Client: The target is a bacterial polymerase nucleotidyl transferase domain-containing protein, and the site is a loop with its neighbouring helices. The binder is an antibody Fv.

Target sequence: MIAPETIDAVAKVIAENFHPEKIVLFGSYATGTATPESDLDFLVVMKTDQPRNKRSVPIRLMFNPAPCAMDILVYTPDEVKKWNGATNHIVTEAFLDGRVLYDHRQ

Starting binder: VH: EVQLVESGGGLVQPGGSLRLSCAASGFTFSDYYMNWVRQAPGKGLEWVSWINPSGSRIYYADSVKGRFTISRDNAKNSLSLQMNSLRDEDTAVYYCARPDFDDDRQLSFVWGQGTTVTVSS VL: DIQMTQSPSSVSASVGDRVTITCRASQGINYHLAWYQQKPGKAPKFLIYAADNLESGVPSRFSGSGSGTDFTLTISSLQPEDFATYYCLQNNKNTFTFGGGTKVEIK

Predicted complex (target, then binder):
């Protein structure tokens, strides 16, 4: 099980180096259903011109070696506005069950 | 190649039970929402239930709520639908369906071949 | 559950005609509505998402509009390949509901 302090530390490194609008922890760690085999799931909301499948690469390289098993998804603010609320969409899952770890307006 | 294969359909009397299964391959099953969708003879599509990747959130159509139970086993790449208290109107082909999200398609489904459930006296 | 009322159930039209199909939701669904095309023996083809966004590769003669409860699919100039059954699908938050379908037939 990944400690809350480690989760917060990962979010801090991402925020300091990429200046996203938001970082949201979602999935089993956010819902309290994590097991020792569970990955950490992060949604990072930031502007980018990269294709979706390439966006997480620079962020993952900050963690080499990674402190834990992590899934990092990057969506733009416009994509979040478009898809939040759509049934079965991962953005909707993140905002329904997720915990905001970082918000640039704060 | 993504594949979804349903099984467990058959003939059953009203009030009876069946358990449907869907074997998934060709993708990371534990990353995806999974759905059951049915189509009665000569009718349109009707969504039945979905379950999120972790299994922590589940939703049912009102027509099946309380009678059907969706579950998943991510270690075995399998989706299940336990159907109890079956009624004549539950007669349909049942499809396992996975959402297919990518940069160019939003909310499409990959479908299985279907398994037929017939509820008849 | 949210009910989707799709109309008309069928329409007879000629090549070049403008065809309009509507879906009405029993409660507000914001813009979380998709449109699908299905030909006999084929899987449904995704046309429009989020009410008015055209899927990549779909011809520009297809357009969607609406928000809240009232939604429209328009085919501006019907082509021979457009004769099919069309469905709306609401996908608001935690539910899915298909419309009953609209069969577009040759007049």
């Amino acid at each position: 099980m990944i400690a809350p302090e480690t989760i917060d530390a990962v979010a801090k490194v991402i925020a300091e180096n990429f200046h996203p609008e938001k970082i949201v922890l979602f999935g089993s760690y956010a819902t309290g259903t994590a097991t020792p085999e569970s990955d950490l799931d992060f949604l990072v909301v930031m502007k980018t011109d990269q294709p979706r499948n390439k966006r997480s690469v620079p962020i993952r390289l900050m963690f080499n070696p990674a402190p834990c098993a992590m899934d990092i998804l990057v969506y733009t603010p416009d994509e979040v506005k478009k898809w939040n609320g759509a049934t079965n969409h991962i953005v909707t899952e993140a905002f329904l069950d997720g915990r905001v770890l970082y918000d640039h307006r704060q | 190649e993504v594949q979804l294969v349903e099984s467990g359909g058959g003939l059953v009397q009203p009030g009876g039970s069946l358990r449907l299964s869907c074997a998934a391959s060709g993708f990371t099953f534990s990353d995806y929402y999974m759905n059951w969708v049915r189509q009665a003879p000569g009718k349109g599509l009707e969504w039945v239930s979905w379950i999120n990747p972790s299994g922590s959130r589940i939703y049912y159509a009102d027509s099946v709520k309380g009678r059907f139970t969706i579950s998943r086993d991510n270690a075995k790449n399998s989706l299940s639908l336990q159907m109890n208290s079956l009624r004549d109107e539950d007669t349909a082909v049942y499809y396992c369906a996975r959402p297919d999200f990518d940069d160019d398609r939003q909310l499409s489904f990959v479908w299985g071949q279907g398994t037929t459930v017939t509820v008849s006296s | 559950d949210i009910q989707m009322t799709q109309s008309p159930s069928s329409v007879s039209a000629s090549v070049g005609d403008r065809v309009t199909i509507t879906c009405r939701a029993s409660q507000g669904i914001n813009y979380h509505l998709a449109w699908y095309q299905q030909k006999p023996g084929k899987a449904p083809k995704f046309l429009i998402y989020a009410a008015d966004n055209l899927e990549s590769g779909v011809p520009s003669r297809f357009s969607g509009s609406g928000s809240g409860t009232d939604f429209t699919l328009t085919i501006s100039s019907l082509q021979p390949e457009d004769f099919a059954t069309y469905y709306c699908l609401q996908n608001n938050k935690n539910t899915f509901t298909f419309g009953g379908g609209t069969k577009v037939e040759i007049k």

How should I read the comparisons?

Consultant: All structures and binding effects here are computed from models of the complex, and none is measured. Each mutant is compared with the template, the best design so far. H: and L: mark the binder's heavy and light chains, each numbered sequentially; target residues have no prefix.

Client: What does Y to R at position H:33 do, together with F to M at position L:96?

Consultant: The modelled interaction gets weaker. In the template, H:Y33 lies against N88 and hydrogen-bonds to E93, while L:F96 covers T87 and N88. The mutant cannot be placed reliably. Losing aromatic cover over the loop may be responsible, but the swaps cannot be separated.

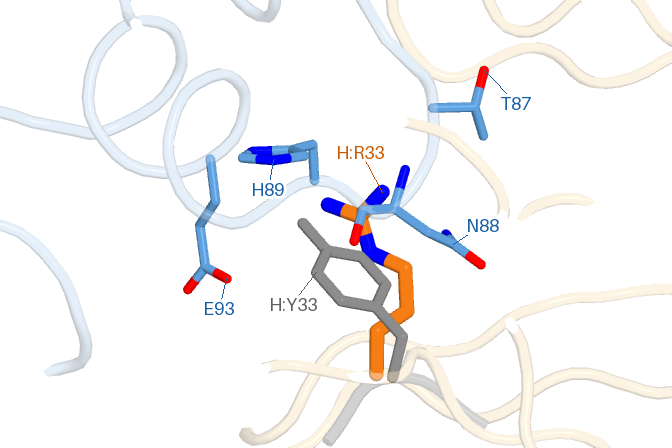
Y to R at position H:33, overlaid on the template's pose near T87, N88, H89 and E93, with the old side chain gray, the new orange and target residues blue. These views use one predicted model apiece and draw its polar contacts as dashes; some don't hold up in repeat predictions, and the text doesn't count them.

Client: And N to T at position H:35?

Consultant: Predicted binding stays about level. The hydrogen bond from H:N35 to N88 goes, and threonine makes no lasting contact, so that bond appears dispensable. The template stays.

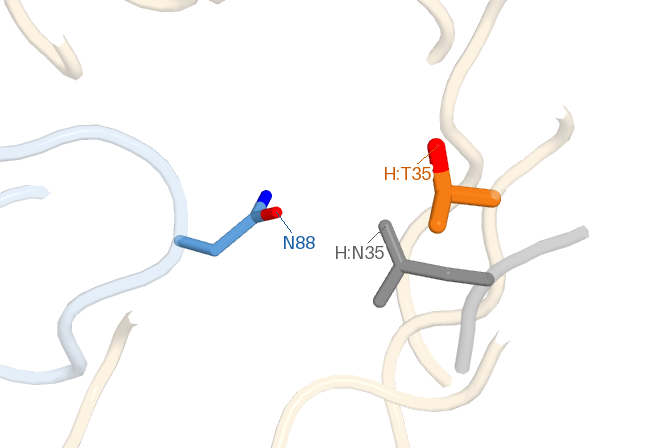
N to T at position H:35, beside N88.

Client: What about N to E at position L:53 with F to P at position L:96?

Consultant: That is a predicted loss. L:N53 only grazes K82, whereas L:F96 rests on T87 and N88, and the mutant has no dependable pose. Both mutants lacking this phenylalanine fall behind, which suggests the ring matters, though neither isolates it.

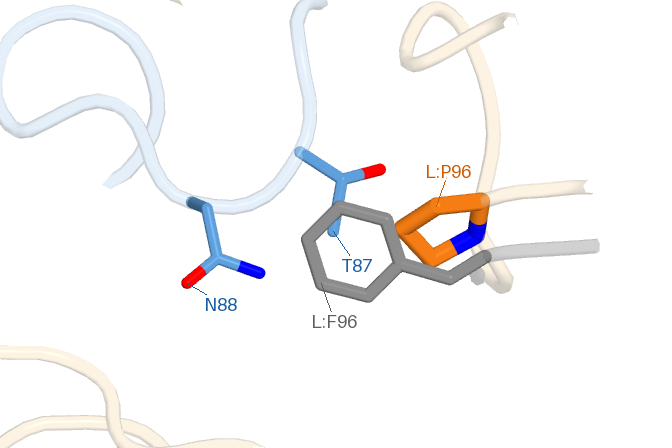
F to P at position L:96, beside T87 and N88.

Client: How do N to Y at position L:92 and K to L at position L:93 fare?

Consultant: They bring a predicted gain, and both enter the template. In this light-chain CDR3 loop, L:Y92 keeps the backbone hydrogen bond to T87 and adds packing against G85, where the absence of a side chain plausibly leaves room for a ring. L:L93 keeps its backbone pairing with G85 but loses its bond to T87. Elsewhere, H:W50 gains contact with N88 and H:N52 bonds to E93, while L:Y49 leaves W83. The credit belongs to the pair.

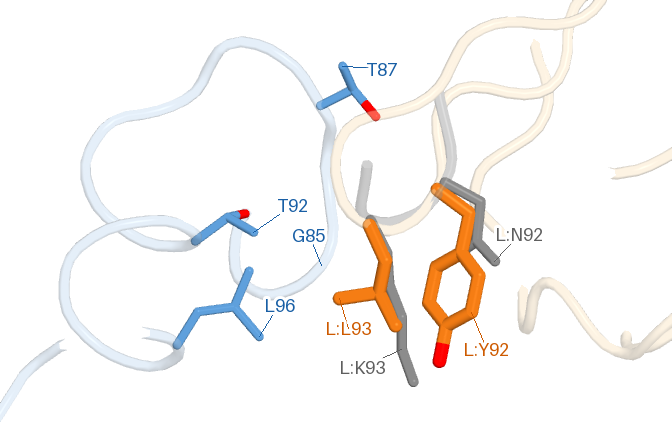
N to Y at position L:92 and K to L at position L:93, with G85, T87, T92 and L96.

Client: What follows from N to Y at position L:91 and Y to Q at position L:92?

Consultant: The prediction hardly moves, so neither is kept. L:Y91 adds packing on A86, while L:Q92 gives up the packing on G85, and the effects may cancel. Both positions still bond to T87 through their backbones.

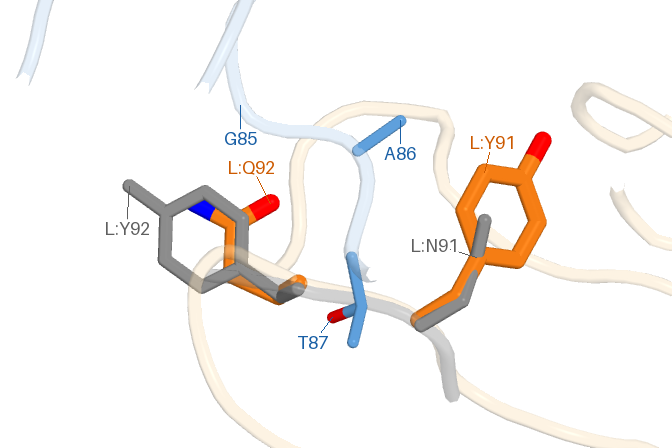
N to Y at position L:91 and Y to Q at position L:92, with G85, A86 and T87.

Client: And F to S at position H:101 with N to S at position L:91?

Consultant: Modelled binding is essentially unchanged, and the template stands. H:F101 only brushes N88 here, so little is lost when serine makes no stable contact. L:S91 preserves the bonds to T87, as one might expect when they come from the main chain.

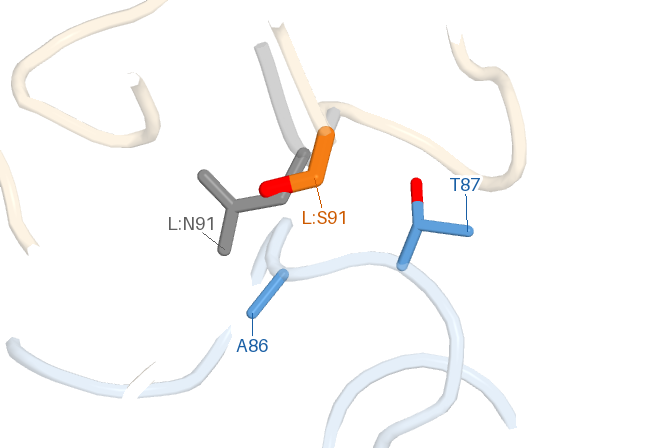
N to S at position L:91, beside A86 and T87.

Client: What about W to A at position H:50 with Y to Q at position L:92?

Consultant: The predicted loss is large. H:W50 spans T87 and N88 in the template, and L:Y92 lies on G85; the mutant has no trustworthy placement. Glutamine at L:92 is tolerated in another pairing, so suspicion falls on removing the broad tryptophan ring, though that remains an inference.

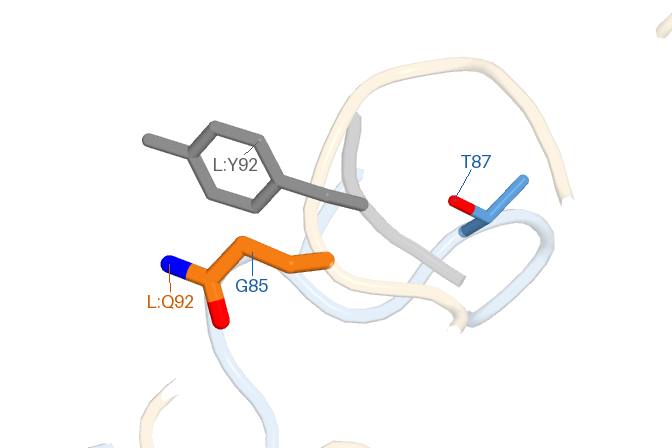
Y to Q at position L:92, beside G85 and T87.

Client: What does P to E at position H:99 do?

Consultant: The modelled interaction gets stronger, and the swap is carried forward. Proline, in heavy-chain CDR3, scarcely reaches N88, whereas glutamate packs against it and forms a hydrogen bond. A longer side chain that accepts hydrogen bonds probably suits the asparagine's amide. The gain comes even though H:N35 loses its own bond to N88 and H:Y33 loses packing on H89 and E93.

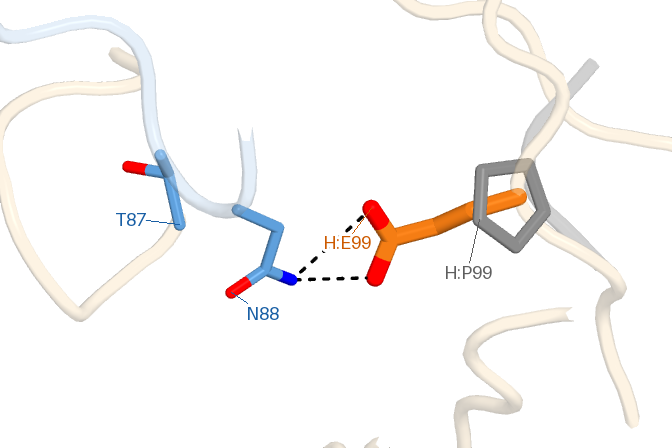
P to E at position H:99, with the old binder overlaid on the new pose near T87 and N88.

Client: How about Y to L at position H:33 and Y to S at position L:92?

Consultant: Together they give a predicted loss. Leucine still touches N88 and serine keeps the backbone bond to T87, so the direct contacts do not explain it. Neighbouring L:L93 loses its backbone pairing with G85, which may contribute, although new contacts form elsewhere.

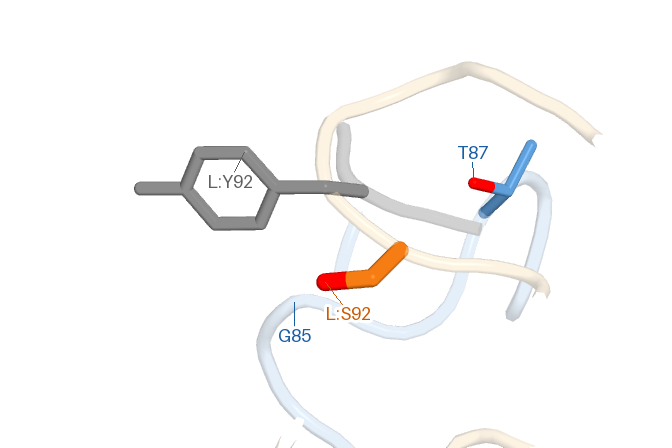
Y to S at position L:92, beside G85 and T87.

Client: And F to Y at position H:101?

Consultant: There is no clear predicted change, so phenylalanine stays. In this template it lies against N88 and H89. Tyrosine contacts T87 and H89 and hydrogen-bonds to the backbone of T87. That bond may only repay the cost of taking a hydroxyl out of water.

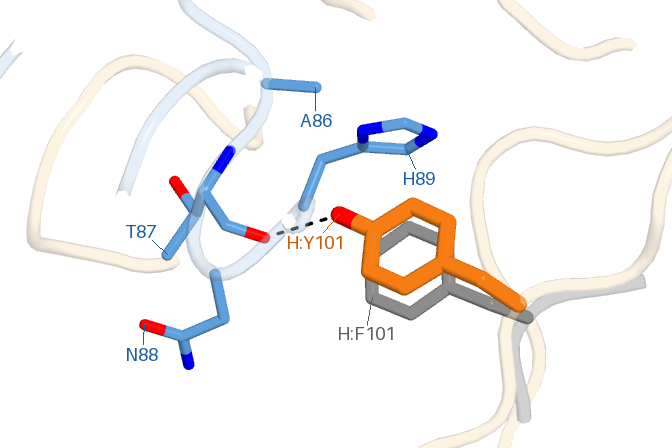
F to Y at position H:101, with A86, T87, N88 and H89.

Client: What happens with Y to K at position L:31 and N to R at position L:94?

Consultant: A predicted gain results, and both join the template. L:N94 merely skims T87 and L96, but arginine lies against L96 and forms a salt bridge with D97. Its long stem and positive tip seem well matched to those adjacent hydrophobic and acidic helix residues. L:K31 loses the tyrosine's bond to the K81 backbone and finds no steady partner. Arginine is the likelier contributor, but it is not tested alone.

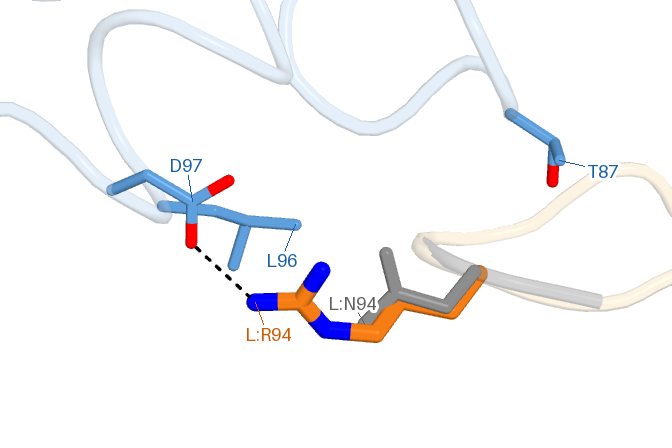
N to R at position L:94, with T87, L96 and D97.

Client: What about F to N at position H:101?

Consultant: The modelled interaction holds steady, and the swap is not kept. Either residue only grazes N88. With serine and tyrosine also tolerated, this position seems to contribute little.

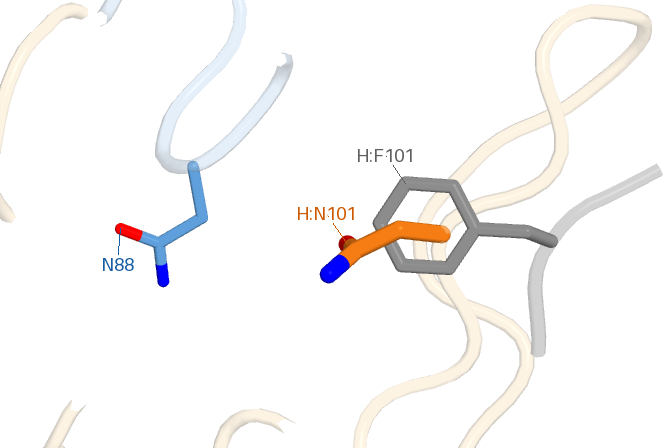
F to N at position H:101, beside N88.

Client: And D to Y at position H:104 with H to V at position L:32?

Consultant: The modelled interaction gets much weaker. H:104 is marginal to the interface with either residue. L:H32, however, rests on W83, G85 and A86 and hydrogen-bonds to the N84 backbone. Valine retains only the G85 and A86 contacts, a plausible cause of the loss despite contacts gained elsewhere.

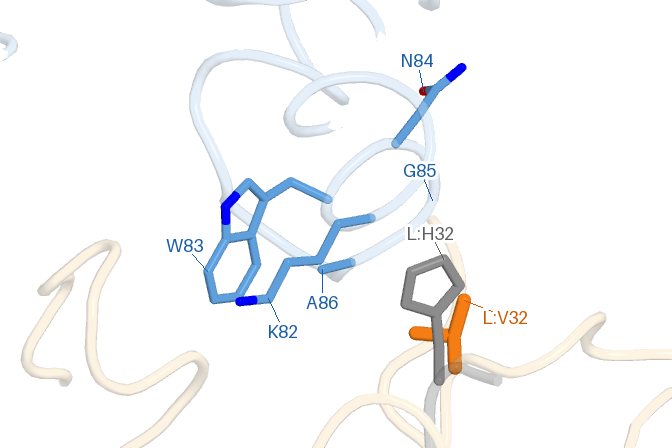
H to V at position L:32, with K82, W83, N84, G85 and A86.

Client: What does H to G at position L:32 do alone?

Consultant: It causes a large predicted loss. Glycine maintains none of the histidine's packing or hydrogen bonding. This single swap isolates the importance of that side chain in the model.

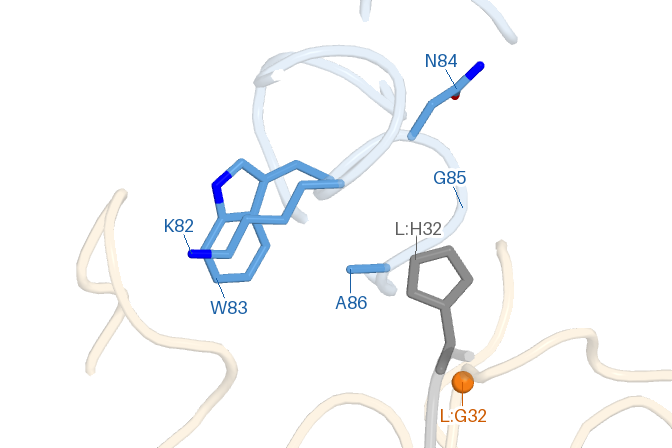
H to G at position L:32, facing the stretch from K82 to A86.

Client: How about H to Y at position L:32 with Y to H at position L:92?

Consultant: Predicted binding weakens, and the template stays. L:Y32 keeps the bond to the N84 backbone and the packing on G85 and A86, but misses W83. L:H92 keeps its backbone bond to T87 but no longer covers G85. Either missing contact could matter.

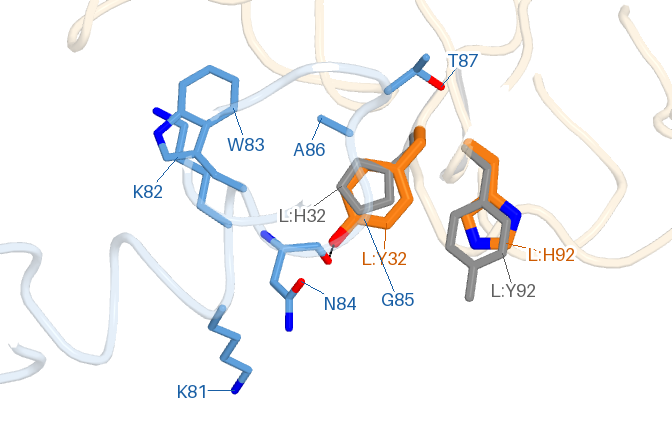
H to Y at position L:32 and Y to H at position L:92, with the stretch from K81 to T87.

Client: Which design ranks highest overall?

Consultant: The current template, carrying H:E99, L:K31, L:Y92, L:L93 and L:R94. It shows a large predicted gain over the start, and its interface is modelled with confidence.

Its sequence: VH: EVQLVESGGGLVQPGGSLRLSCAASGFTFSDYYMNWVRQAPGKGLEWVSWINPSGSRIYYADSVKGRFTISRDNAKNSLSLQMNSLRDEDTAVYYCAREDFDDDRQLSFVWGQGTTVTVSS VL: DIQMTQSPSSVSASVGDRVTITCRASQGINKHLAWYQQKPGKAPKFLIYAADNLESGVPSRFSGSGSGTDFTLTISSLQPEDFATYYCLQNYLRTFTFGGGTKVEIK

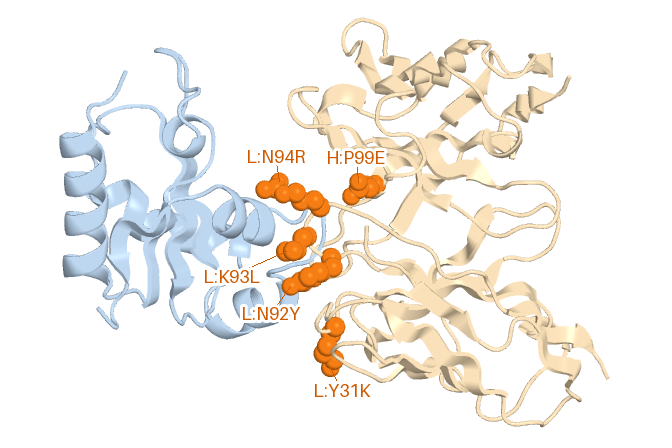
The final complex, with the target pale blue, the binder pale orange and side chains that differ from the start as orange spheres.

Client: So what does this target want from a binder?

Consultant: The predictions favor a close fit around the loop from N84 to N88. The backbone of light-chain CDR3 hydrogen-bonds to G85 and T87, with tyrosine at L:92 and leucine at L:93 favored as a pair. Histidine suits L:32, reaching both W83 and the N84 backbone, and glutamate at H:99 gives N88 a polar partner. Arginine at L:94, favored alongside lysine at L:31, reaches L96 and joins H:R57 at D97.

They also favor keeping the aromatic rings at H:33, H:50 and L:96 around T87 and N88, although that evidence comes from paired swaps. H:35, H:101 and L:91 tolerate the replacements tried. What the predictions disfavor most is shrinking L:32 and, probably, stripping the ring from H:50.